User: The target is a YlxR domain-containing protein from Bacillota.

Target sequence: MKQKKIPLRMCLGCKEMKPKRELIRVVKNNEGEISIDLVGKKPGRGAYICRSADCLEQAIKAKRLEKAFETTIDMDIYNILKNQLEENDE

Starting nanobody: QVQLQESGGGLVQAGGSLRLSCTTSGRTGNIFYLSWFRQAPGEEREFVGAITWYSGNTYYADSVKGRFTISRDNAKNTFYLQMNSLKTEDTAVYYCAAKEAYGPPSRLKKYDYWGQGTQVTVSS

Backbone model:
């Protein structure tokens, strides 16, 4: 137990395992508040999407954030995610 | 990461109007709510109202509904609190704030960024 490696997470858009740093994390905390976790340290349940508009669009169409968090997703969460992707943020 | 700065405070007579401004700068793309809070001497800071960043939906405390209006000018990176029919009870330091999480907009301790405050004094 001595190796450090980049953890992998499944993108909700393309459903491929990707290095965590290539993904944007959406988190639902224990109070049910949902936010985008740019640093990766916010406590709560994480869901991950590639930094790609195509992957976000697929996740929206298939309602994968709603399924992952077992709740409805406010449209402004999706608007924030669109703004945080490659065309607006690294 | 996000900076907020209020302006427009001052002294106004009861029944009058005043418009506060809050300029936003920095990395604002993760903001869910822009909000106004106020704090009277000896009181806890209380929610006044909020506007969602993208959808523009507004929320108000009962004490200000119908008198205060929040609006936003994306081209100027500024949001406003238009205060009409002011009462002496509206005297307070007014703060703008920003929250990066979806949740109730009135939860004071859930806001991530705060301005420095601007004094509003309503005289009789």
């Amino acid at each position: 137990m001595k190796q450090k490696k980049i953890p992998l997470r499944m993108c909700l858009g393309c459903k491929e395992m990707k290095p965590k740093r290539e993904l944007i994390r959406v988190v639902k905390n224990n109070e049910g508040e949902i936010s985008i976790d740019l640093v990766g340290k916010k406590p709560g349940r994480g869901a991950y999407i590639c930094r790609s508009a195509d992957c976000l669009e697929q996740a929206i169409k298939a309602k994968r954030l709603e399924k992952a968090f077992e709740t409805t997703i406010d449209m402004d969460i999706y608007n924030i995610l669109k703004n945080q992707l490659e065309e607006n943020d690294e | 990461q996000v900076q907020l700065q209020e302006s427009g405070g001052g002294l106004v007579q009861a029944g009058g109007s005043l418009r506060l401004s809050c300029t936003t700068s920095g990395r604002t793309g993760n903001i869910f709510y822009l909000s106004w809070f106020r704090q009277a001497p000896g009181e806890e800071r209380e929610f006044v109202g909020a506007i969602t960043w993208y959808s523009g939906n507004t929320y108000y405390a009962d004490s200000v509904k119908g008198r205060f209006t929040i609006s936003r000018d994306n081209a100027k990176n500024t949001f406003y609190l238009q205060m009409n029919s002011l009462k002496t009870e509206d005297t307070a330091v007014y703060y703008c704030a920003a929250k990066e999480a979806y949740g109730p907009p009135s939860r004071l301790k859930k806001y991530d960024y705060w301005g420095q405050g601007t004094q509003v004094t309503v005289s009789s």

Every structure and binding outcome here comes from prediction, not measurement. Numbering sequentially along each chain, what does Y54R in the binder's CDR2 do?

Model: Predicted binding is reduced. An aromatic ring gives way to a flexible, positive side chain, but neither version has a reliable pose, so contacts cannot explain the loss. The starting nanobody remains the parent sequence, the best design so far.

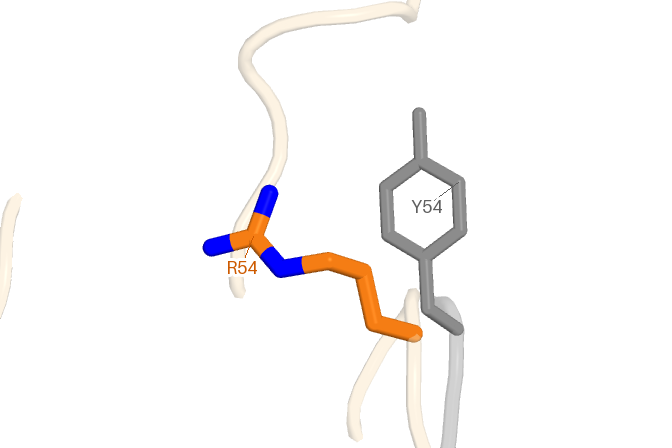
Y54R with the old binder overlaid on the new pose, old side chain gray and new orange; target residues, blue when shown, are too distant to draw. These views use one predicted model apiece and draw its polar contacts as dashes; some don't hold up in repeat predictions, and the text doesn't count them.

User: What about I31E/F32K in CDR1?

Model: This candidate is predicted to bind worse and is dropped. Two hydrophobic residues become charged, which may remove useful nonpolar surface. The binder's placement is uncertain, and neither substitution can be blamed separately.

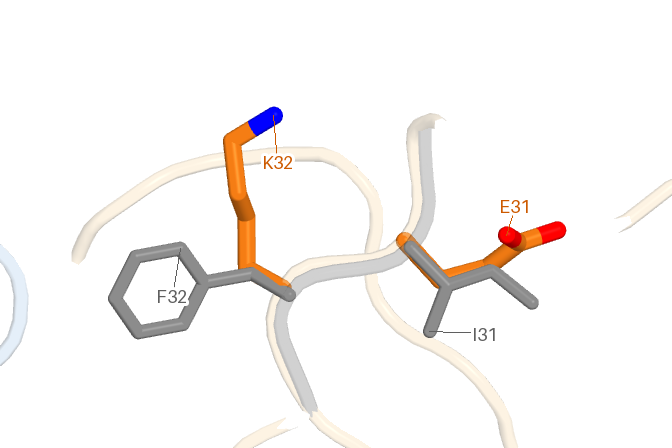
I31E/F32K with the old binder overlaid on the new pose and no target residue near enough to draw.

User: And F32K alone?

Model: Predicted binding is again reduced, so lysine here is unfavorable even with the binder's Ile31 intact. Without a dependable pose, the cause could be the lost ring or the added charge.

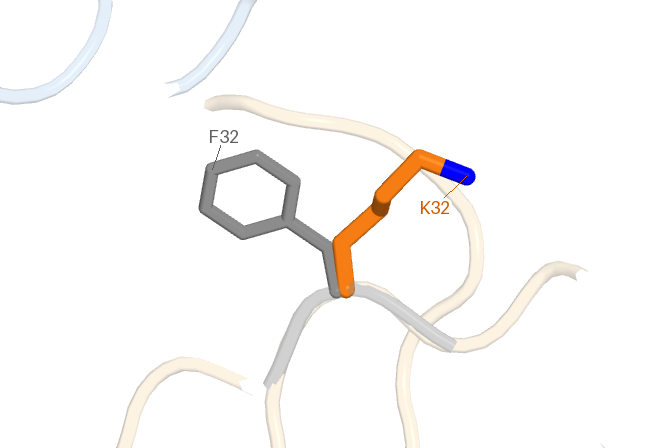
F32K with the old binder overlaid on the new pose and no target residue within drawing range.

User: How does F32L fare?

Model: It is also predicted to bind worse. Leucine is hydrophobic but smaller and not aromatic. Together with the lysine result, this suggests that the size or shape of the binder's Phe32 matters, though no trustworthy contacts confirm it.

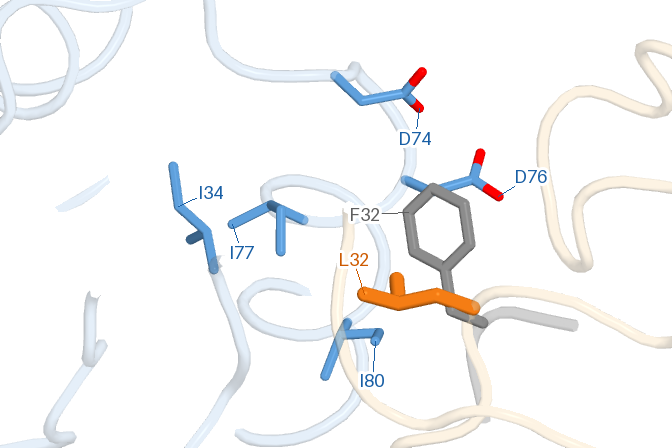
F32L with target Ile34, Asp74, Asp76, Ile77 and Ile80.

User: What does P104G do in CDR3?

Model: Predicted binding is essentially unchanged. Glycine frees a backbone that proline constrains, but the binder still finds no convincing placement, and the proline stays.

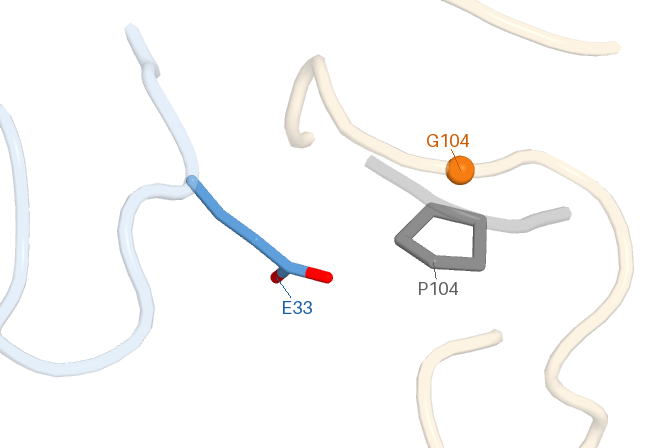
P104G with target Glu33.

User: What about N30W in CDR1?

Model: Predicted binding is reduced. A small amide becomes a bulky ring system, which might crowd its surroundings or remove a polar interaction. The pose is too uncertain to tell.

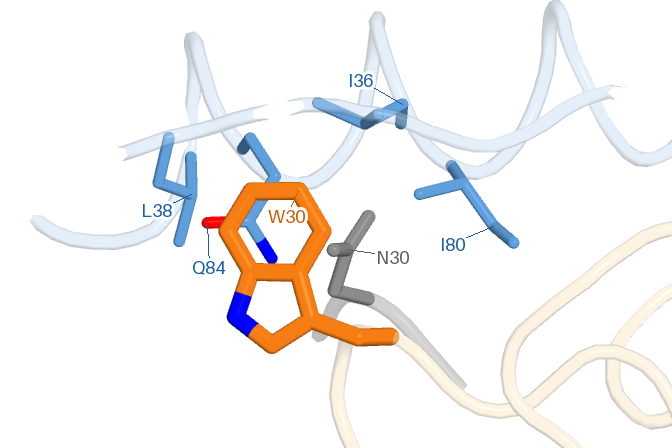
N30W with target Ile36, Leu38, Ile80 and Gln84.

User: And K99L/K109E in CDR3?

Model: The pair leaves predicted binding about the same and is not kept. The loop loses two positive charges and gains a negative one, but with no settled pose, this says little about either lysine.

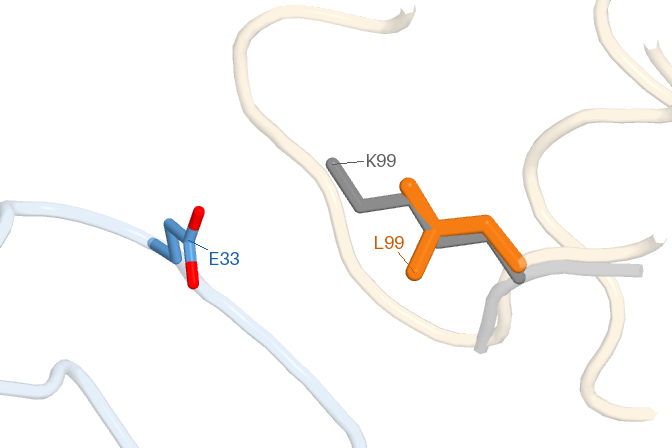
The K99L substitution with target Glu33.

User: What happens with G103P?

Model: Predicted binding hardly moves. Proline should stiffen this part of CDR3, yet the complex remains poorly defined, and the parent sequence keeps its glycine.

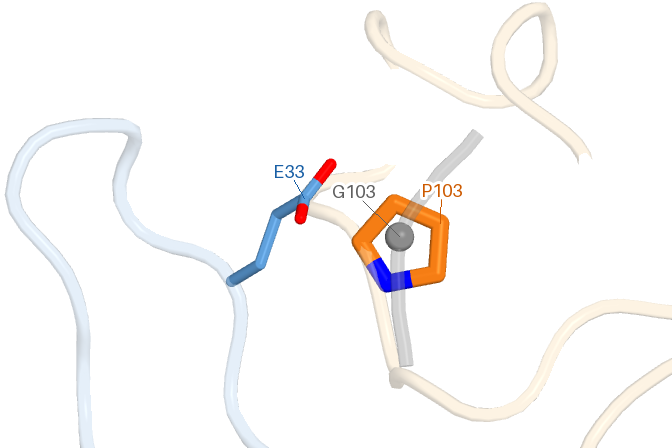
G103P with target Glu33.

User: How about K110V?

Model: It is predicted to bind about as well as the parent sequence, which stays. A short, branched hydrophobic residue replaces a CDR3 lysine, with no reliable contacts to compare.

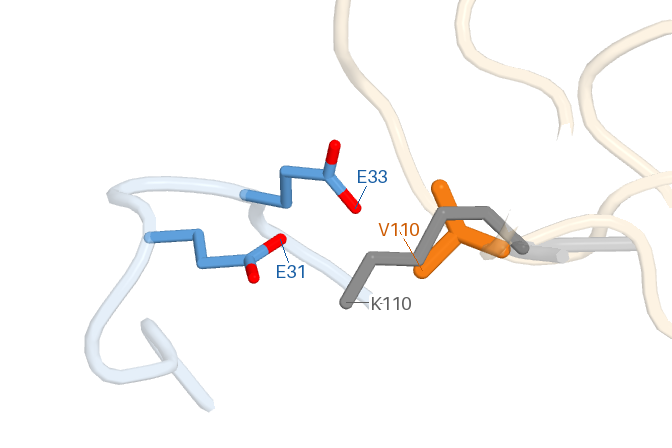
K110V with target Glu31 and Glu33.

User: What does E100Q do?

Model: Predicted binding is greatly improved, and this candidate becomes the parent sequence. The binder now has a credible pose, although its Gln100 in CDR3 only grazes target Ser35 and Lys42, too little to explain the gain. Glutamine keeps roughly the shape of glutamate without the charge, so one possibility is less repulsion from a target site rich in acidic residues.

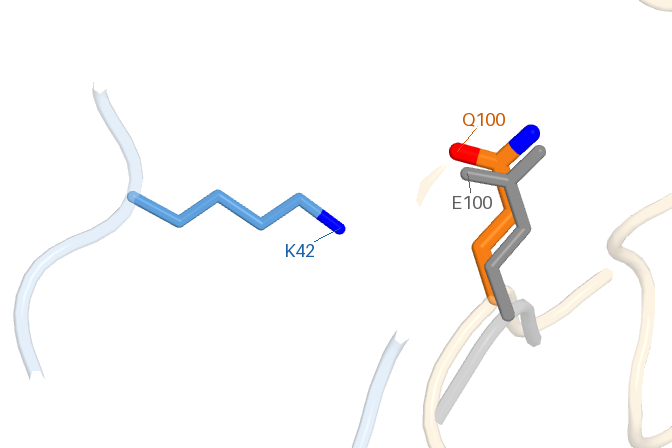
E100Q with target Lys42.

User: What about Y102Q in the same loop?

Model: Predicted binding is improved, and the substitution is carried forward. The binder's Tyr102 makes a backbone-to-backbone hydrogen bond with target Ile34, hydrogen-bonds to Asp74 and rests against Asp74 and Ile77. Gln102 keeps the backbone pairing and the packing, adds packing against Ile34, and hydrogen-bonds to the backbone of target Thr72 and Asp74. A slim amide that both donates and accepts hydrogen bonds probably suits this exposed main chain.

Elsewhere, binder Asn30 gains a hydrogen bond to the backbone of target Ile36, binder Phe32 settles against Asp74, and binder Thr52 bonds to target Asp76.

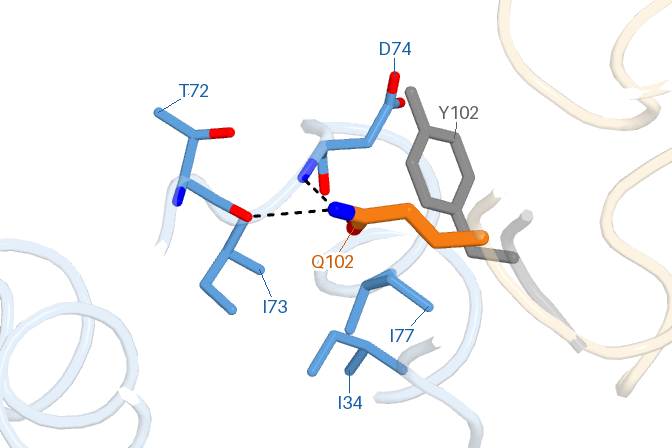
Y102Q with target Ile34, Thr72, Ile73, Asp74 and Ile77.

User: And S55G in CDR2?

Model: Predicted binding is about unchanged, so serine stays. The binder's Ser55 hydrogen-bonds to target Asp76 through both backbone and side chain. Glycine retains the backbone bond, while binder Thr52 gains packing against Asp76. The hydroxyl therefore seems dispensable.

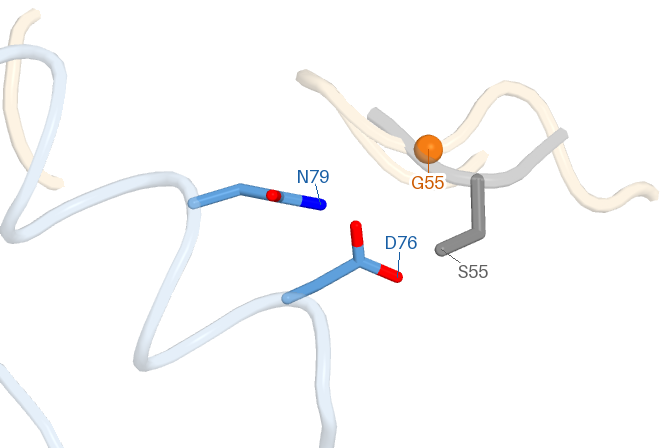
S55G with target Asp76 and Asn79.

User: How does G29R/W53R fare?

Model: It is predicted to bind better and becomes the parent sequence. In CDR1, Gly29 only skims target Ile80, Asn83, Gln84 and Glu87, whereas Arg29 lies against Glu87. In CDR2, Trp53 scarcely reaches target Asp76, whereas Arg53 hydrogen-bonds to it through the binder's backbone. Binder Tyr54 also gains packing against Asp76, while Thr52 loses its hydrogen bond there.

Added positive charge plausibly suits this acidic helix, though neither arginine shows a salt bridge. The substitutions arrive together, so neither can take the credit alone.

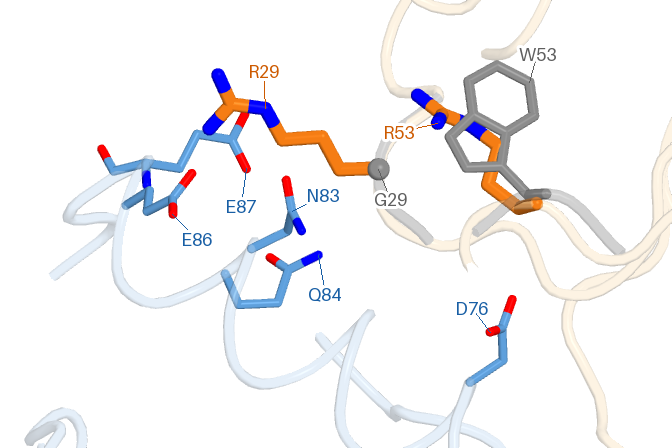
G29R/W53R with target Asp76, Asn83, Gln84, Glu86 and Glu87.

User: What happens with the reversion Q100E?

Model: Predicted binding is reduced, and glutamine stays. The hydrogen bond from binder Gln100 to target Lys42 becomes a salt bridge, while binder Tyr54 loses its packing against target Asp76. A salt bridge need not be a net gain: the cost of desolvating a carboxylate and bringing it toward an acidic surface may outweigh it.

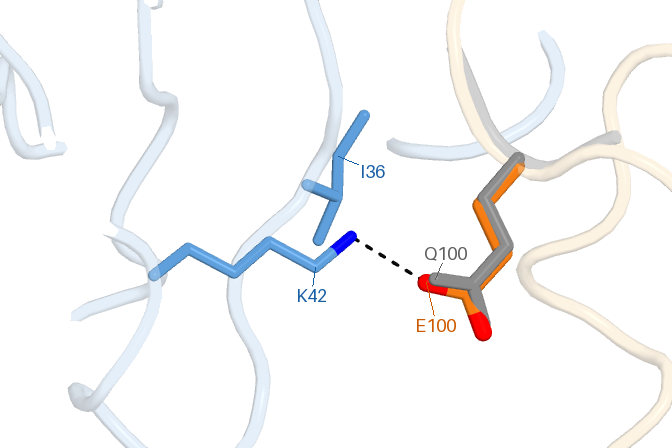
Q100E with target Ile36 and Lys42.

User: What about K99S?

Model: Predicted binding stays roughly level, and the substitution is not adopted. Binder Lys99 forms a salt bridge with target Glu33, whereas serine makes no consistent contact. The bridge from binder Lys110 to target Glu31 also disappears, while binder Arg107 comes to rest against Glu31. Either these bridges contribute little or the new contact compensates.

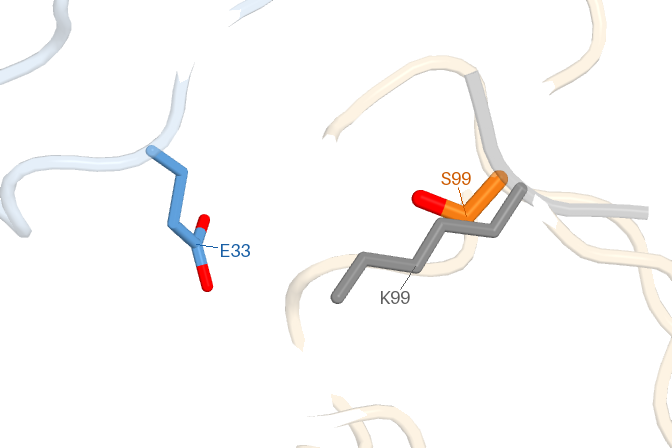
K99S with target Glu33.

User: And R53K?

Model: Predicted binding is effectively unchanged, so arginine remains. Both residues are positive and both bond to target Asp76 through their backbone, which suggests that arginine's guanidinium group is not specifically needed.

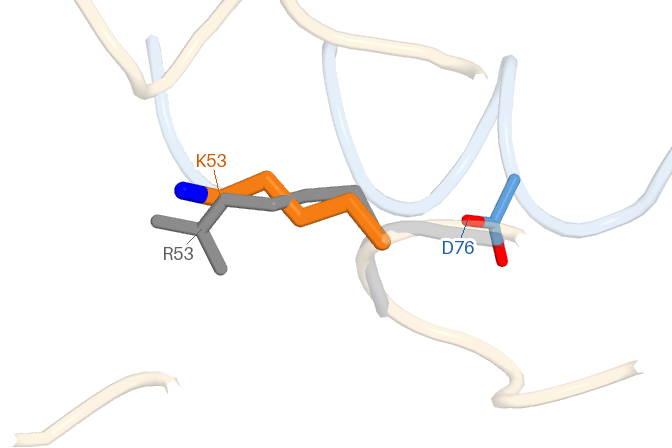
R53K with target Asp76.

User: What does the reversion Q102Y do?

Model: This candidate is predicted to bind far worse. Tyrosine keeps the backbone pairing with target Ile34 and the packing against Asp74 and Ile77, and it hydrogen-bonds to Asp74. However, glutamine's bonds to the Thr72 and Asp74 backbone are gone, as is its packing against Ile34.

Binder Phe32 also loses contact with Asp74, and binder Gln100 loses its bond to target Lys42, although binder Asn30 gains one to target Gln84. The larger ring seems to disturb the fit beyond its own position, and glutamine is retained.

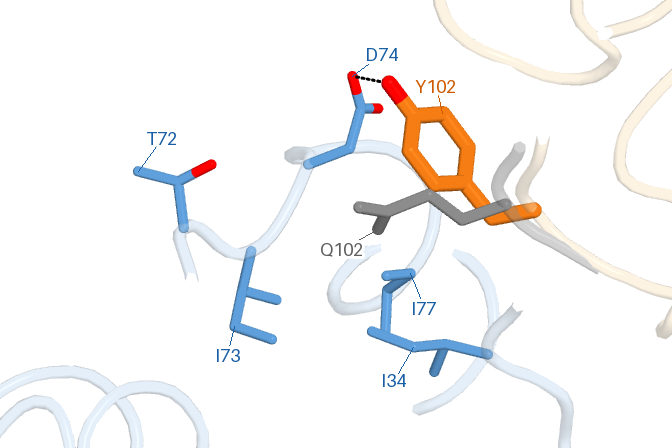
Q102Y with target Ile34, Thr72, Ile73, Asp74 and Ile77.

User: How about G103V?

Model: Predicted binding is reduced, so glycine stays. Valine presses against target Glu33, which glycine only brushes, and hydrogen bonds appear from binder Asn30 to target Gln84 and from binder Arg107 to the target's Glu31 backbone. In exchange, Asn30 loses its bond to the target's Ile36 backbone, binder Gln100 its bond to Lys42, and binder Lys110 its salt bridge with Glu31.

The branched side chain may shift the loop. Proline is neutral here earlier, but in a background with no defined interface to disturb.

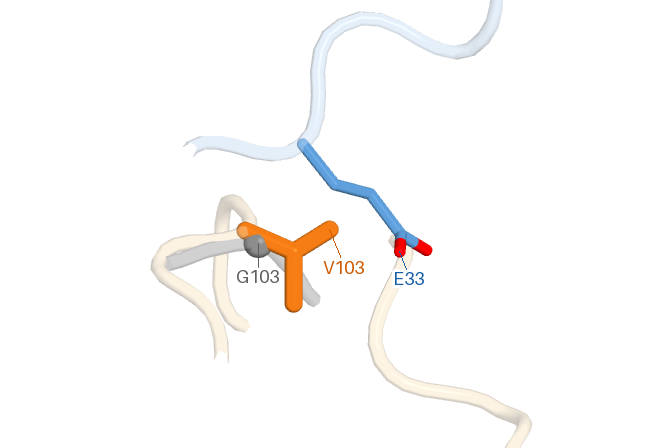
G103V with target Glu33.

User: And Q102R?

Model: Predicted binding is sharply reduced, and the parent sequence stands. Binder Gln102 fits against target Ile34, Asp74 and Ile77 while bonding to the target's main chain, but with arginine the binder has no reliable placement at all. The longer, charged side chain probably cannot reproduce that fit, even with Asp74 nearby.

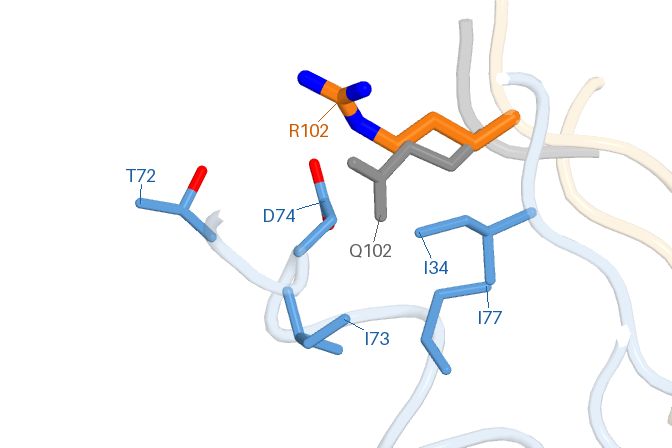
Q102R with target Ile34, Thr72, Ile73, Asp74 and Ile77.

User: Which design is best overall?

Model: The one carrying G29R/W53R/E100Q/Y102Q. It is predicted to bind far better than the starting nanobody, with a confidently modelled interface.

Its sequence: QVQLQESGGGLVQAGGSLRLSCTTSGRTRNIFYLSWFRQAPGEEREFVGAITRYSGNTYYADSVKGRFTISRDNAKNTFYLQMNSLKTEDTAVYYCAAKQAQGPPSRLKKYDYWGQGTQVTVSS

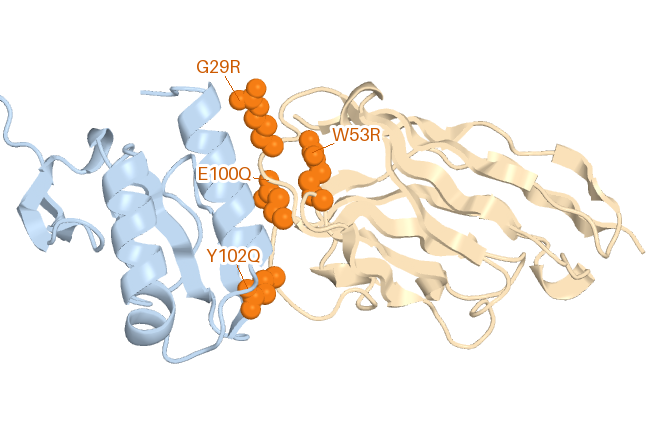
The whole final complex, target pale blue and binder pale orange, with side chains that differ from the start as orange spheres.

User: What does this target want from a binder?

Model: In CDR3, the predictions favor neutral amides at positions 100 and 102, each supported by a substitution and its reversion. Gln100 hydrogen-bonds to target Lys42. Gln102 pairs its backbone with the target strand at Ile34, lies against Ile34, Asp74 and Ile77, and bonds to the loop backbone at Thr72 and Asp74.

In CDR1, they favor aromatic Phe32, which covers target Asp74, Asp76, Ile77 and Ile80, and small, polar Asn30, which bonds to the target's Ile36 backbone and touches Leu38. Alternatives at both positions are compared only without a reliable pose, so that evidence is weaker.

In CDR2, the backbone of residues 53 to 55 gathers around target Asp76, while binder Tyr54 lies along the helix at Asp76, Asn79, Ile80 and Asn83. Arginines at binder positions 29 and 53 are favored as a pair, with lysine about as good at 53. The binder's Ser55 hydroxyl and the salt bridges from its Lys99 and Lys110 appear less important.

The predictions argue against glutamate at 100, tyrosine or arginine at 102 and valine at 103, and more tentatively against tryptophan at 30, lysine or leucine at 32 and arginine at 54. Although the site is acidic, they favor added positive charge only where it preserves close packing and backbone hydrogen bonds.